Designing a minibinder for citrate lyase acyl carrier protein

A phenylalanine near the start of a helix presents its aromatic ring at this binding site, with a tryptophan close by and charged side chains farther along. It belongs to our target, the citrate lyase acyl carrier protein of Formimonas warabiya, and facing it is a minibinder of 90 residues. Every structure here, and every gain, loss or tie, is computed rather than measured.

Target sequence: MTLLHRTGVAGTEGKNDILVTIEPAEPGAKLSLELTSPVKYEFGNCIESLVGEMLKIYHIMDAKVVLNDKGAWDFTIRARVETAILRAMA

Starting binder: SKAEKILSSLSPEELKKLGEKFSELLSKIDREEFLDSEDFLETILIFLKEFEKSSNNPIVKQILKNVPSDSEEAFRVVKYGFEKLLKEQQ

Predicted structure:
Amino acid sequence: MTLLHRTGVAGTEGKNDILVTIEPAEPGAKLSLELTSPVKYEFGNCIESLVGEMLKIYHIMDAKVVLNDKGAWDFTIRARVETAILRAMA
Amino acid sequence: SKAEKILSSLSPEELKKLGEKFSELLSKIDREEFLDSEDFLETILIFLKEFEKSSNNPIVKQILKNVPSDSEEAFRVVKYGFEKLLKEQQ
């Protein structure tokens, strides 16, 4: 179990980027993922699954995650989510 | 720059081999070592620009587009971008 000490933010609202905000939540609150994306219909489940995988790697059990996607590729999503996680853990 | 001159003289095959070496290094280097290397990020970005000219690779274009001036976020974009780039070359 990894503790988040603050809100972590990474990325931008620019084209082909994703703005990731990860907020600590109370123990037991579980994960809350909110996604805004121009491709939410086609790829929303894939994006949320990828974000969930990254959170699992860091053993984050309770957090509110807000994702504002502007068409990011999967490697960009991984990069932004990991940066936001590390900033939240600092 | 001398890096631009040297890298622009490499064949596509030489650039591919160099890219494989960069990816291996990126998988082993930690955040602190990356941030301490003033020339490493610059050299990788010059490499990616030369590789794009020879390959017109859409993954390379996305890496270059999403590398911000913030070296912390740049590290992760480059790391995950190279991983995707090399998987697609197999």

That phenylalanine is the target's Phe75. At the outset, Gln62 and Ile63 from the binder's fifth helix lie against it, as do Tyr80 and Lys84 from the sixth. The binder's Asp70, Glu73, Arg76 and Lys84 form salt bridges with the target's Arg87, Arg80, Glu82 and Asp74, respectively. Each candidate makes one or two substitutions in the parent, meaning the best binder so far.

What happens with Glu73Gln/Tyr80Gln, which puts two neutral amides in the sixth helix?

Result: Predicted binding is weaker. In the parent, Glu73 pairs with target Arg80 and hydrogen-bonds to the backbone of target Gly11, while Tyr80 lies across the target's Phe75, Arg78, Ala79 and Glu82, hydrogen-bonding to the last. Glutamine offers neither the charge nor the ring, but the candidate cannot be placed reliably on the target, and we cannot divide the blame.

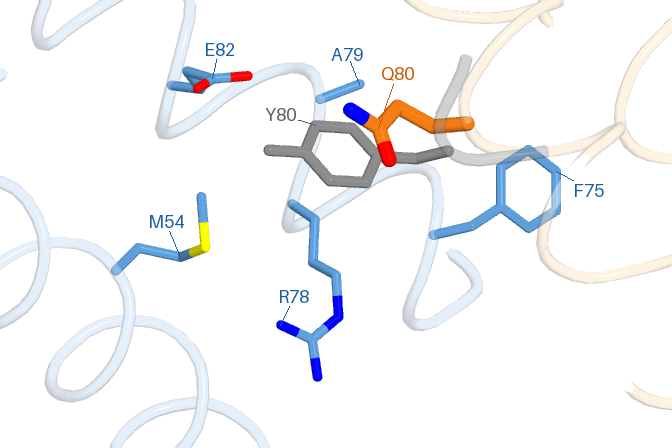
Tyr80Gln laid onto the parent's pose, with the old side chain gray, the new one orange, and target Met54, Phe75, Arg78, Ala79 and Glu82 blue. In every panel, a dashed line is a polar contact in that particular model; only those that persist from model to model count as bonds in the text.

What does Gly81Ser do by adding a small side chain to the same helix?

Result: Computed binding goes down. The glycine only grazes target Phe75, and the serine's contacts are uncertain. Perhaps a polar side chain is unwelcome so near the ring.

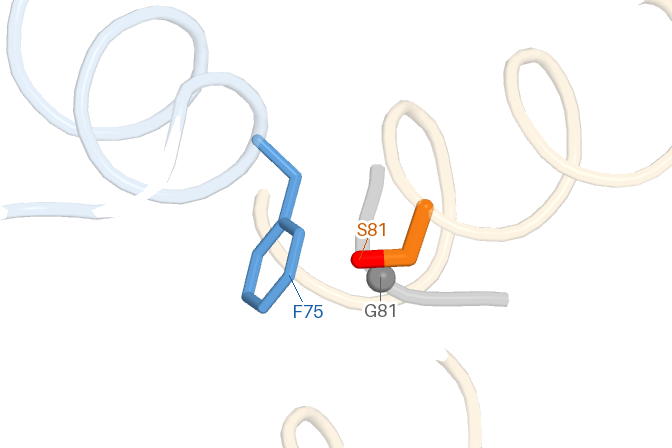
Gly81Ser beside target Phe75.

How does a positive charge in the fifth helix, Gln62Lys, fare?

Result: This candidate is predicted to bind more weakly. The parent's glutamine rests against the target's Asn16, Trp73 and Phe75. No dependable arrangement emerges for lysine, though a charge may be harder to shield from water here than a neutral amide.

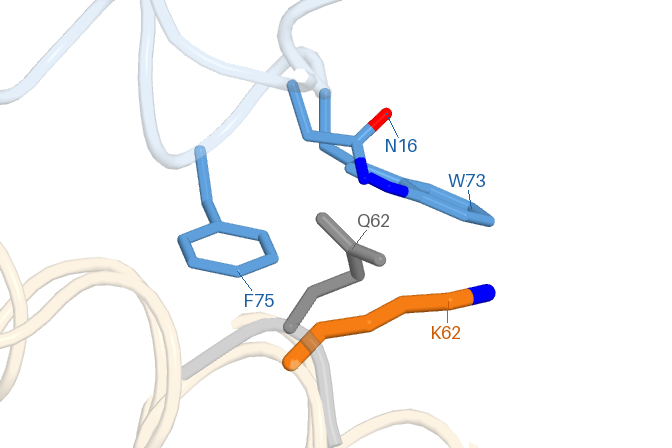
Gln62Lys with target Asn16, Trp73 and Phe75.

And Pro68Ile, in the loop between those two helices?

Result: It is expected to be a weaker binder. The proline makes only glancing contact with target Arg80, and the new complex is uncertain, so contacts explain little. Proline restricts the backbone and may help shape this loop.

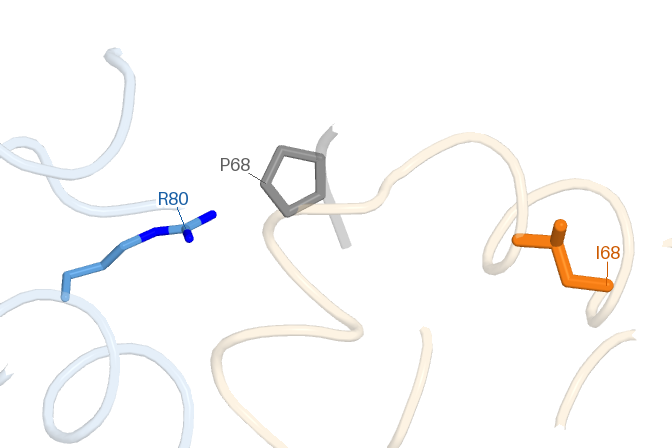
Pro68Ile laid onto the parent's pose near target Arg80.

What about an amide in place of the sixth helix's glycine, Gly81Asn?

Result: Predicted binding is weaker, with no trustworthy placement on the target. Serine and asparagine both fall short of a glycine that just brushes target Phe75. Crowding or polarity could account for both.

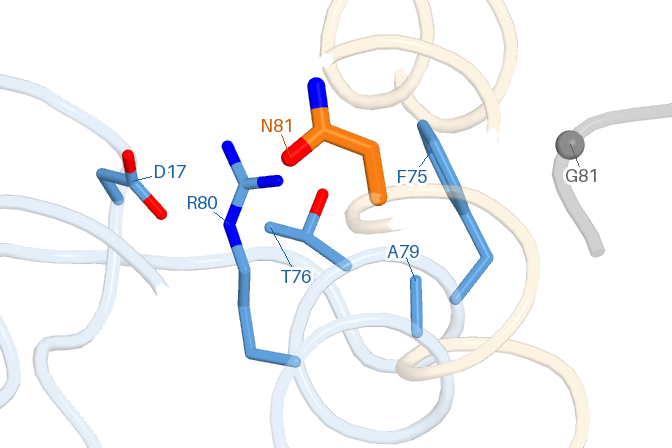
Gly81Asn laid onto the parent's pose among target Asp17, Phe75, Thr76, Ala79 and Arg80.

What follows when Arg76Asn puts a shorter, uncharged side chain in the sixth helix?

Result: Computed binding goes up, and this candidate becomes the parent. Arginine lies against the target's Ala79, Glu82 and Thr83 and forms a salt bridge with Glu82. Asparagine gives up the bridge, stays against Ala79 and Glu82, and hydrogen-bonds to Thr83. Exposed salt bridges often contribute little, and a compact polar group may fit better between the helices.

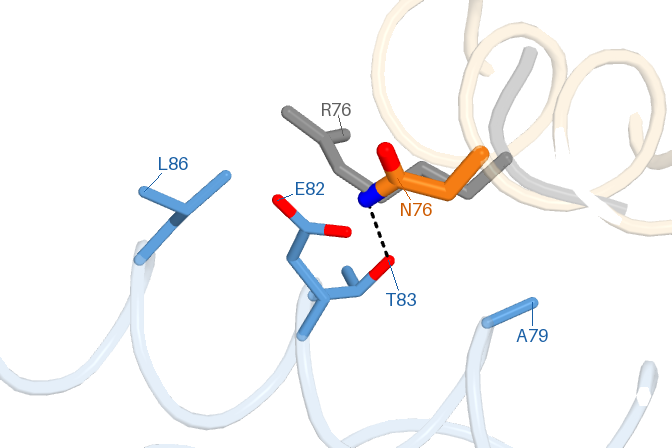
Arg76Asn with target Ala79, Glu82, Thr83 and Leu86.

How does the fifth helix respond to a large aromatic group, Ile59Trp?

Result: The candidate is predicted to bind far worse. Isoleucine sits against target Trp73 in the parent, whereas the candidate finds no convincing bound position. The added bulk may be more than that space can hold.

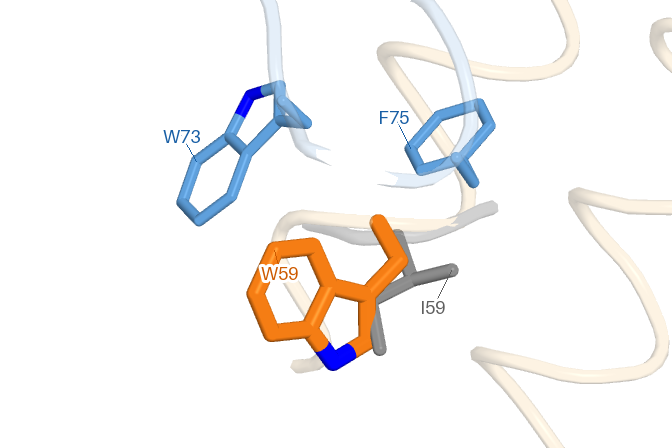
Ile59Trp near target Trp73 and Phe75.

What do we expect from Arg31Lys/Lys79Phe, in the third and sixth helices?

Result: Computed binding goes down sharply. The parent's Arg31 leans on target Leu86, and its Lys79 lightly touches target Glu82. One substitution shortens a positive side chain and the other removes a positive charge near an acid. Either could matter, and the new contacts cannot be assigned.

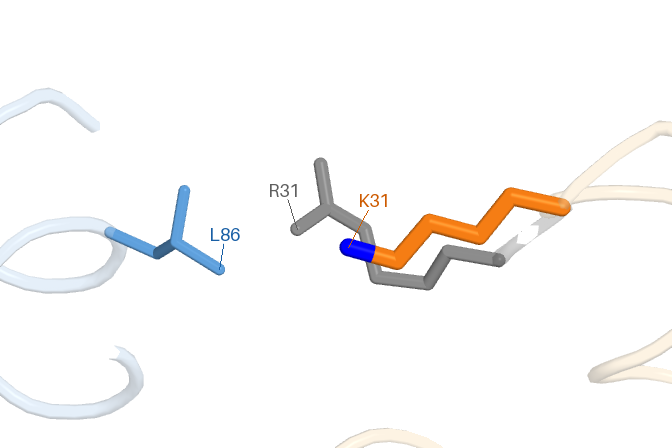
Arg31Lys laid onto the parent's pose beside target Leu86.

What if Asn66Val exchanges an amide for a branched hydrocarbon in the fifth helix?

Result: The candidate is predicted to bind more tightly, and valine is carried forward. Asparagine's hydrogen bond to target Thr76 goes, and the valine's backbone bonds to target Arg80. Binder Gln62 now hydrogen-bonds to target Thr76 and the backbone of target Asn16, in place of its packing against Asn16, while binder Pro58 eases away from target Trp73. The benefit may come from this local rearrangement.

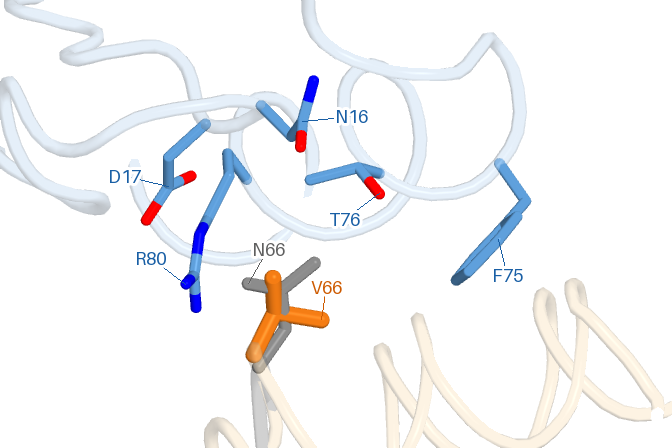
Asn66Val with target Asn16, Asp17, Phe75, Thr76 and Arg80.

Val77Thr keeps a similar shape in the sixth helix but swaps a methyl for a hydroxyl, so which way does it go?

Result: Predicted binding is stronger, giving us a new parent. Valine only skims the target's Phe75, Ala79 and Arg80, whereas threonine hydrogen-bonds to Arg80, a plausible source of the gain. The binder's Gln62, Lys65 and Val66 also settle against target Asn16, although Gln62 loses its recent hydrogen bonds and Lys65 loses one to the backbone of target Lys15.

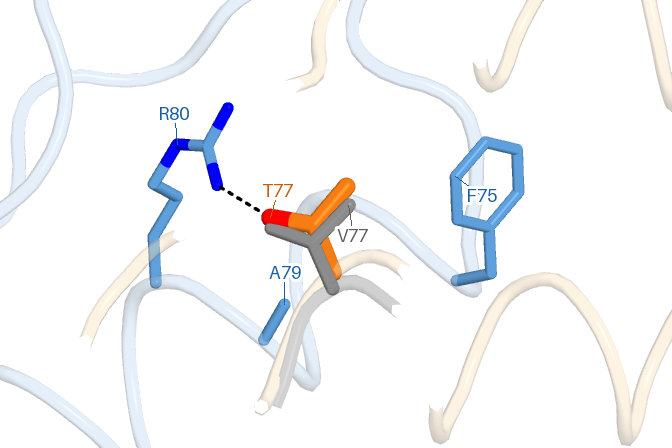
Val77Thr with target Phe75, Ala79 and Arg80.

What comes of Phe51Tyr/Ser54Ala, both in the fourth helix?

Result: This candidate is expected to be a stronger binder, and both substitutions stay. Neither position keeps in contact with the target before or after, and binder Glu72 loses a salt bridge to target Arg87, so contacts do not explain the gain. Alanine's preference for helices might steady the fold, but neither substitution is tested alone.

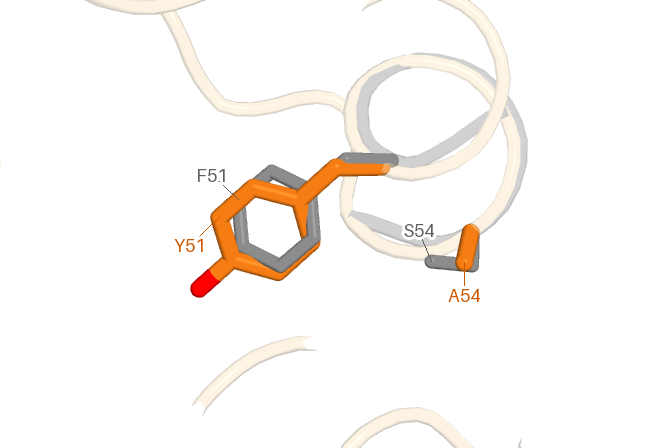
Phe51Tyr/Ser54Ala, with no target residue near enough to be drawn.

How does a more flexible hydrophobic side chain, Ile63Met, do in the fifth helix?

Result: Predicted binding is about the same, and the parent keeps isoleucine. Both side chains rest on target Phe75, which suggests that either nonpolar shape serves.

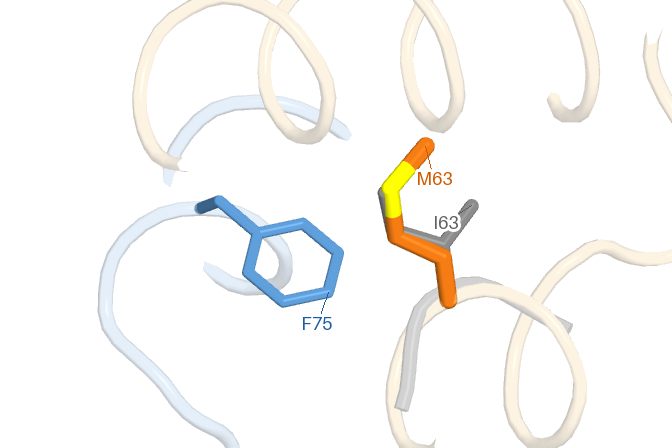
Ile63Met beside target Phe75.

What happens when Tyr80Leu trades an aromatic side chain for an aliphatic one in the sixth helix?

Result: The candidate is predicted to bind worse. Leucine still meets the target's Arg78 and Ala79 but loses tyrosine's contact with Phe75 and Glu82, including the hydrogen bond. Binder Lys79 also loses its salt bridge to target Glu82. Hydrophobicity alone apparently cannot replace the reach of the ring and its hydroxyl.

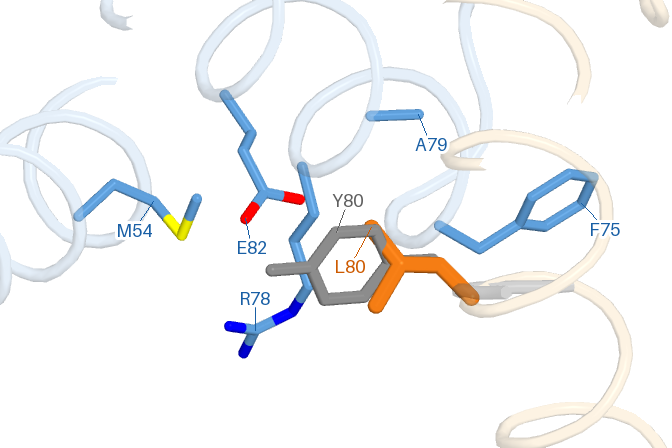
Tyr80Leu with target Met54, Phe75, Arg78, Ala79 and Glu82.

What about two tryptophans a turn apart in the fifth helix, Gln62Trp/Val66Trp?

Result: Predicted binding is much weaker. The parent's Gln62 fits against target Asn16, Trp73 and Phe75, and its Val66 against target Asn16, Phe75 and Thr76. Two large rings may overfill this shared patch, but the bound arrangement is unresolved and neither can be singled out.

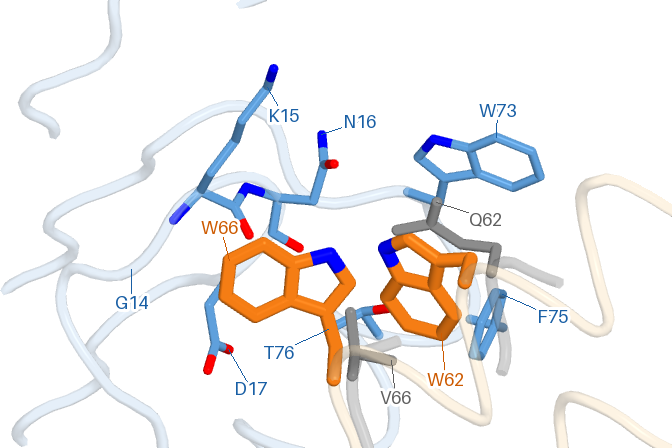
Gln62Trp/Val66Trp laid onto the parent's pose near target residues including Asn16, Trp73, Phe75 and Thr76.

Where does Pro58Arg, earlier in that helix, take us?

Result: Computed binding is essentially unchanged, so proline stays. Each residue makes only marginal contact with target Trp73, as we might expect of a tolerant position on the rim.

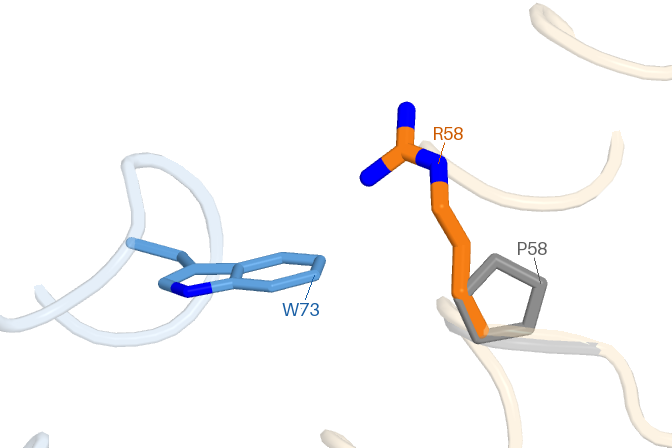
Pro58Arg near target Trp73.

What does an acidic side chain do in the sixth helix, as Tyr80Asp?

Result: The candidate is expected to be a far weaker binder, and its position on the target is unclear. Aspartate lacks the ring that spans target Phe75, Arg78 and Ala79, and it would probably put a negative charge near target Glu82, tyrosine's hydrogen-bond partner.

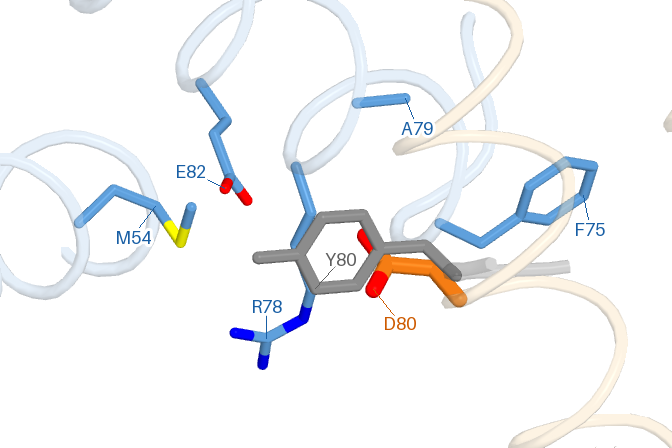
Tyr80Asp laid onto the parent's pose with target Met54, Phe75, Arg78, Ala79 and Glu82.

And a branched nonpolar side chain there, Tyr80Val?

Result: Computed binding goes down steeply, again without a reliable bound structure. Valine is uncharged, so repulsion cannot be the whole story at this position. Like aspartate it is shorter than leucine, and it may miss even the target residues that leucine still reaches.

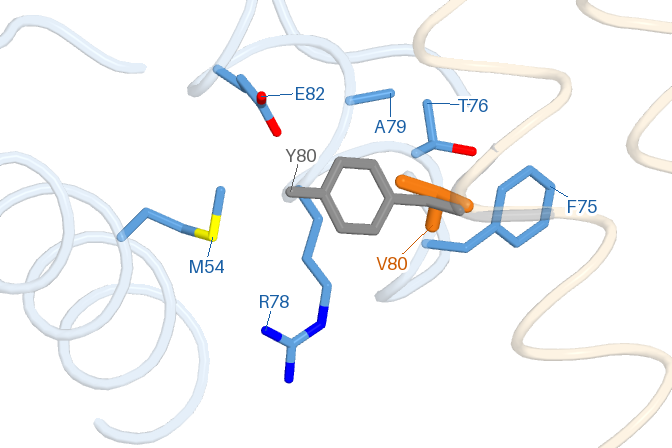
Tyr80Val laid onto the parent's pose with target Met54, Phe75, Thr76, Arg78, Ala79 and Glu82.

The best design overall carries Phe51Tyr/Ser54Ala/Asn66Val/Arg76Asn/Val77Thr. It is predicted to bind far better than the starting binder, and its interface is modelled with confidence.

Final binder: SKAEKILSSLSPEELKKLGEKFSELLSKIDREEFLDSEDFLETILIFLKEYEKASNNPIVKQILKVVPSDSEEAFNTVKYGFEKLLKEQQ

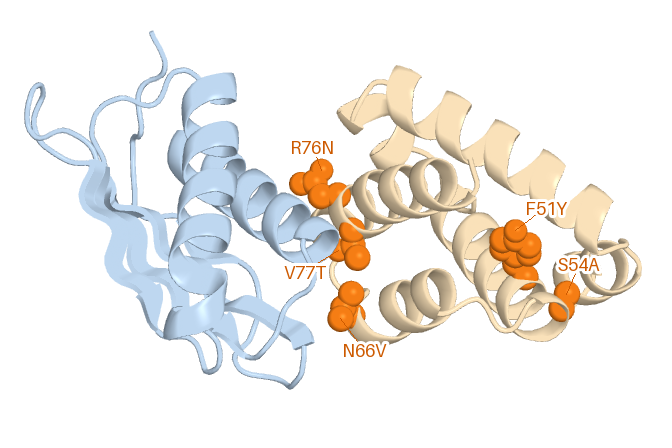
The whole final complex, with the target pale blue, the binder pale orange, and side chains that differ from the start as orange spheres.

What, then, does this target want? The predictions favor surrounding its Phe75 with the binder's Gln62, Ile63, Val66, Tyr80 and Lys84. Binder position 80 does best with tyrosine, whose ring covers the target helix while its hydroxyl reaches target Glu82. Position 62 prefers glutamine to lysine, position 63 accepts isoleucine or methionine, and position 66 prefers valine to asparagine. Short polar side chains are favored at binder positions 76 and 77, where they hydrogen-bond to target Thr83 and Arg80. Away from the interface, the binder's Tyr51 and Ala54 are favored as a pair.

Around this center, the best model matches charges: binder Asp70 with target Arg87, binder Glu73 with target Arg80 and Arg87, binder Lys79 with target Glu82, and binder Lys84 with target Asp74, though none of these binder residues is changed on its own. In the binder, the predictions argue against shrinking Tyr80, giving Gly81 a polar side chain, replacing Pro68 with isoleucine, combining Arg31Lys with Lys79Phe, and placing tryptophan at 59 or at 62 and 66 together.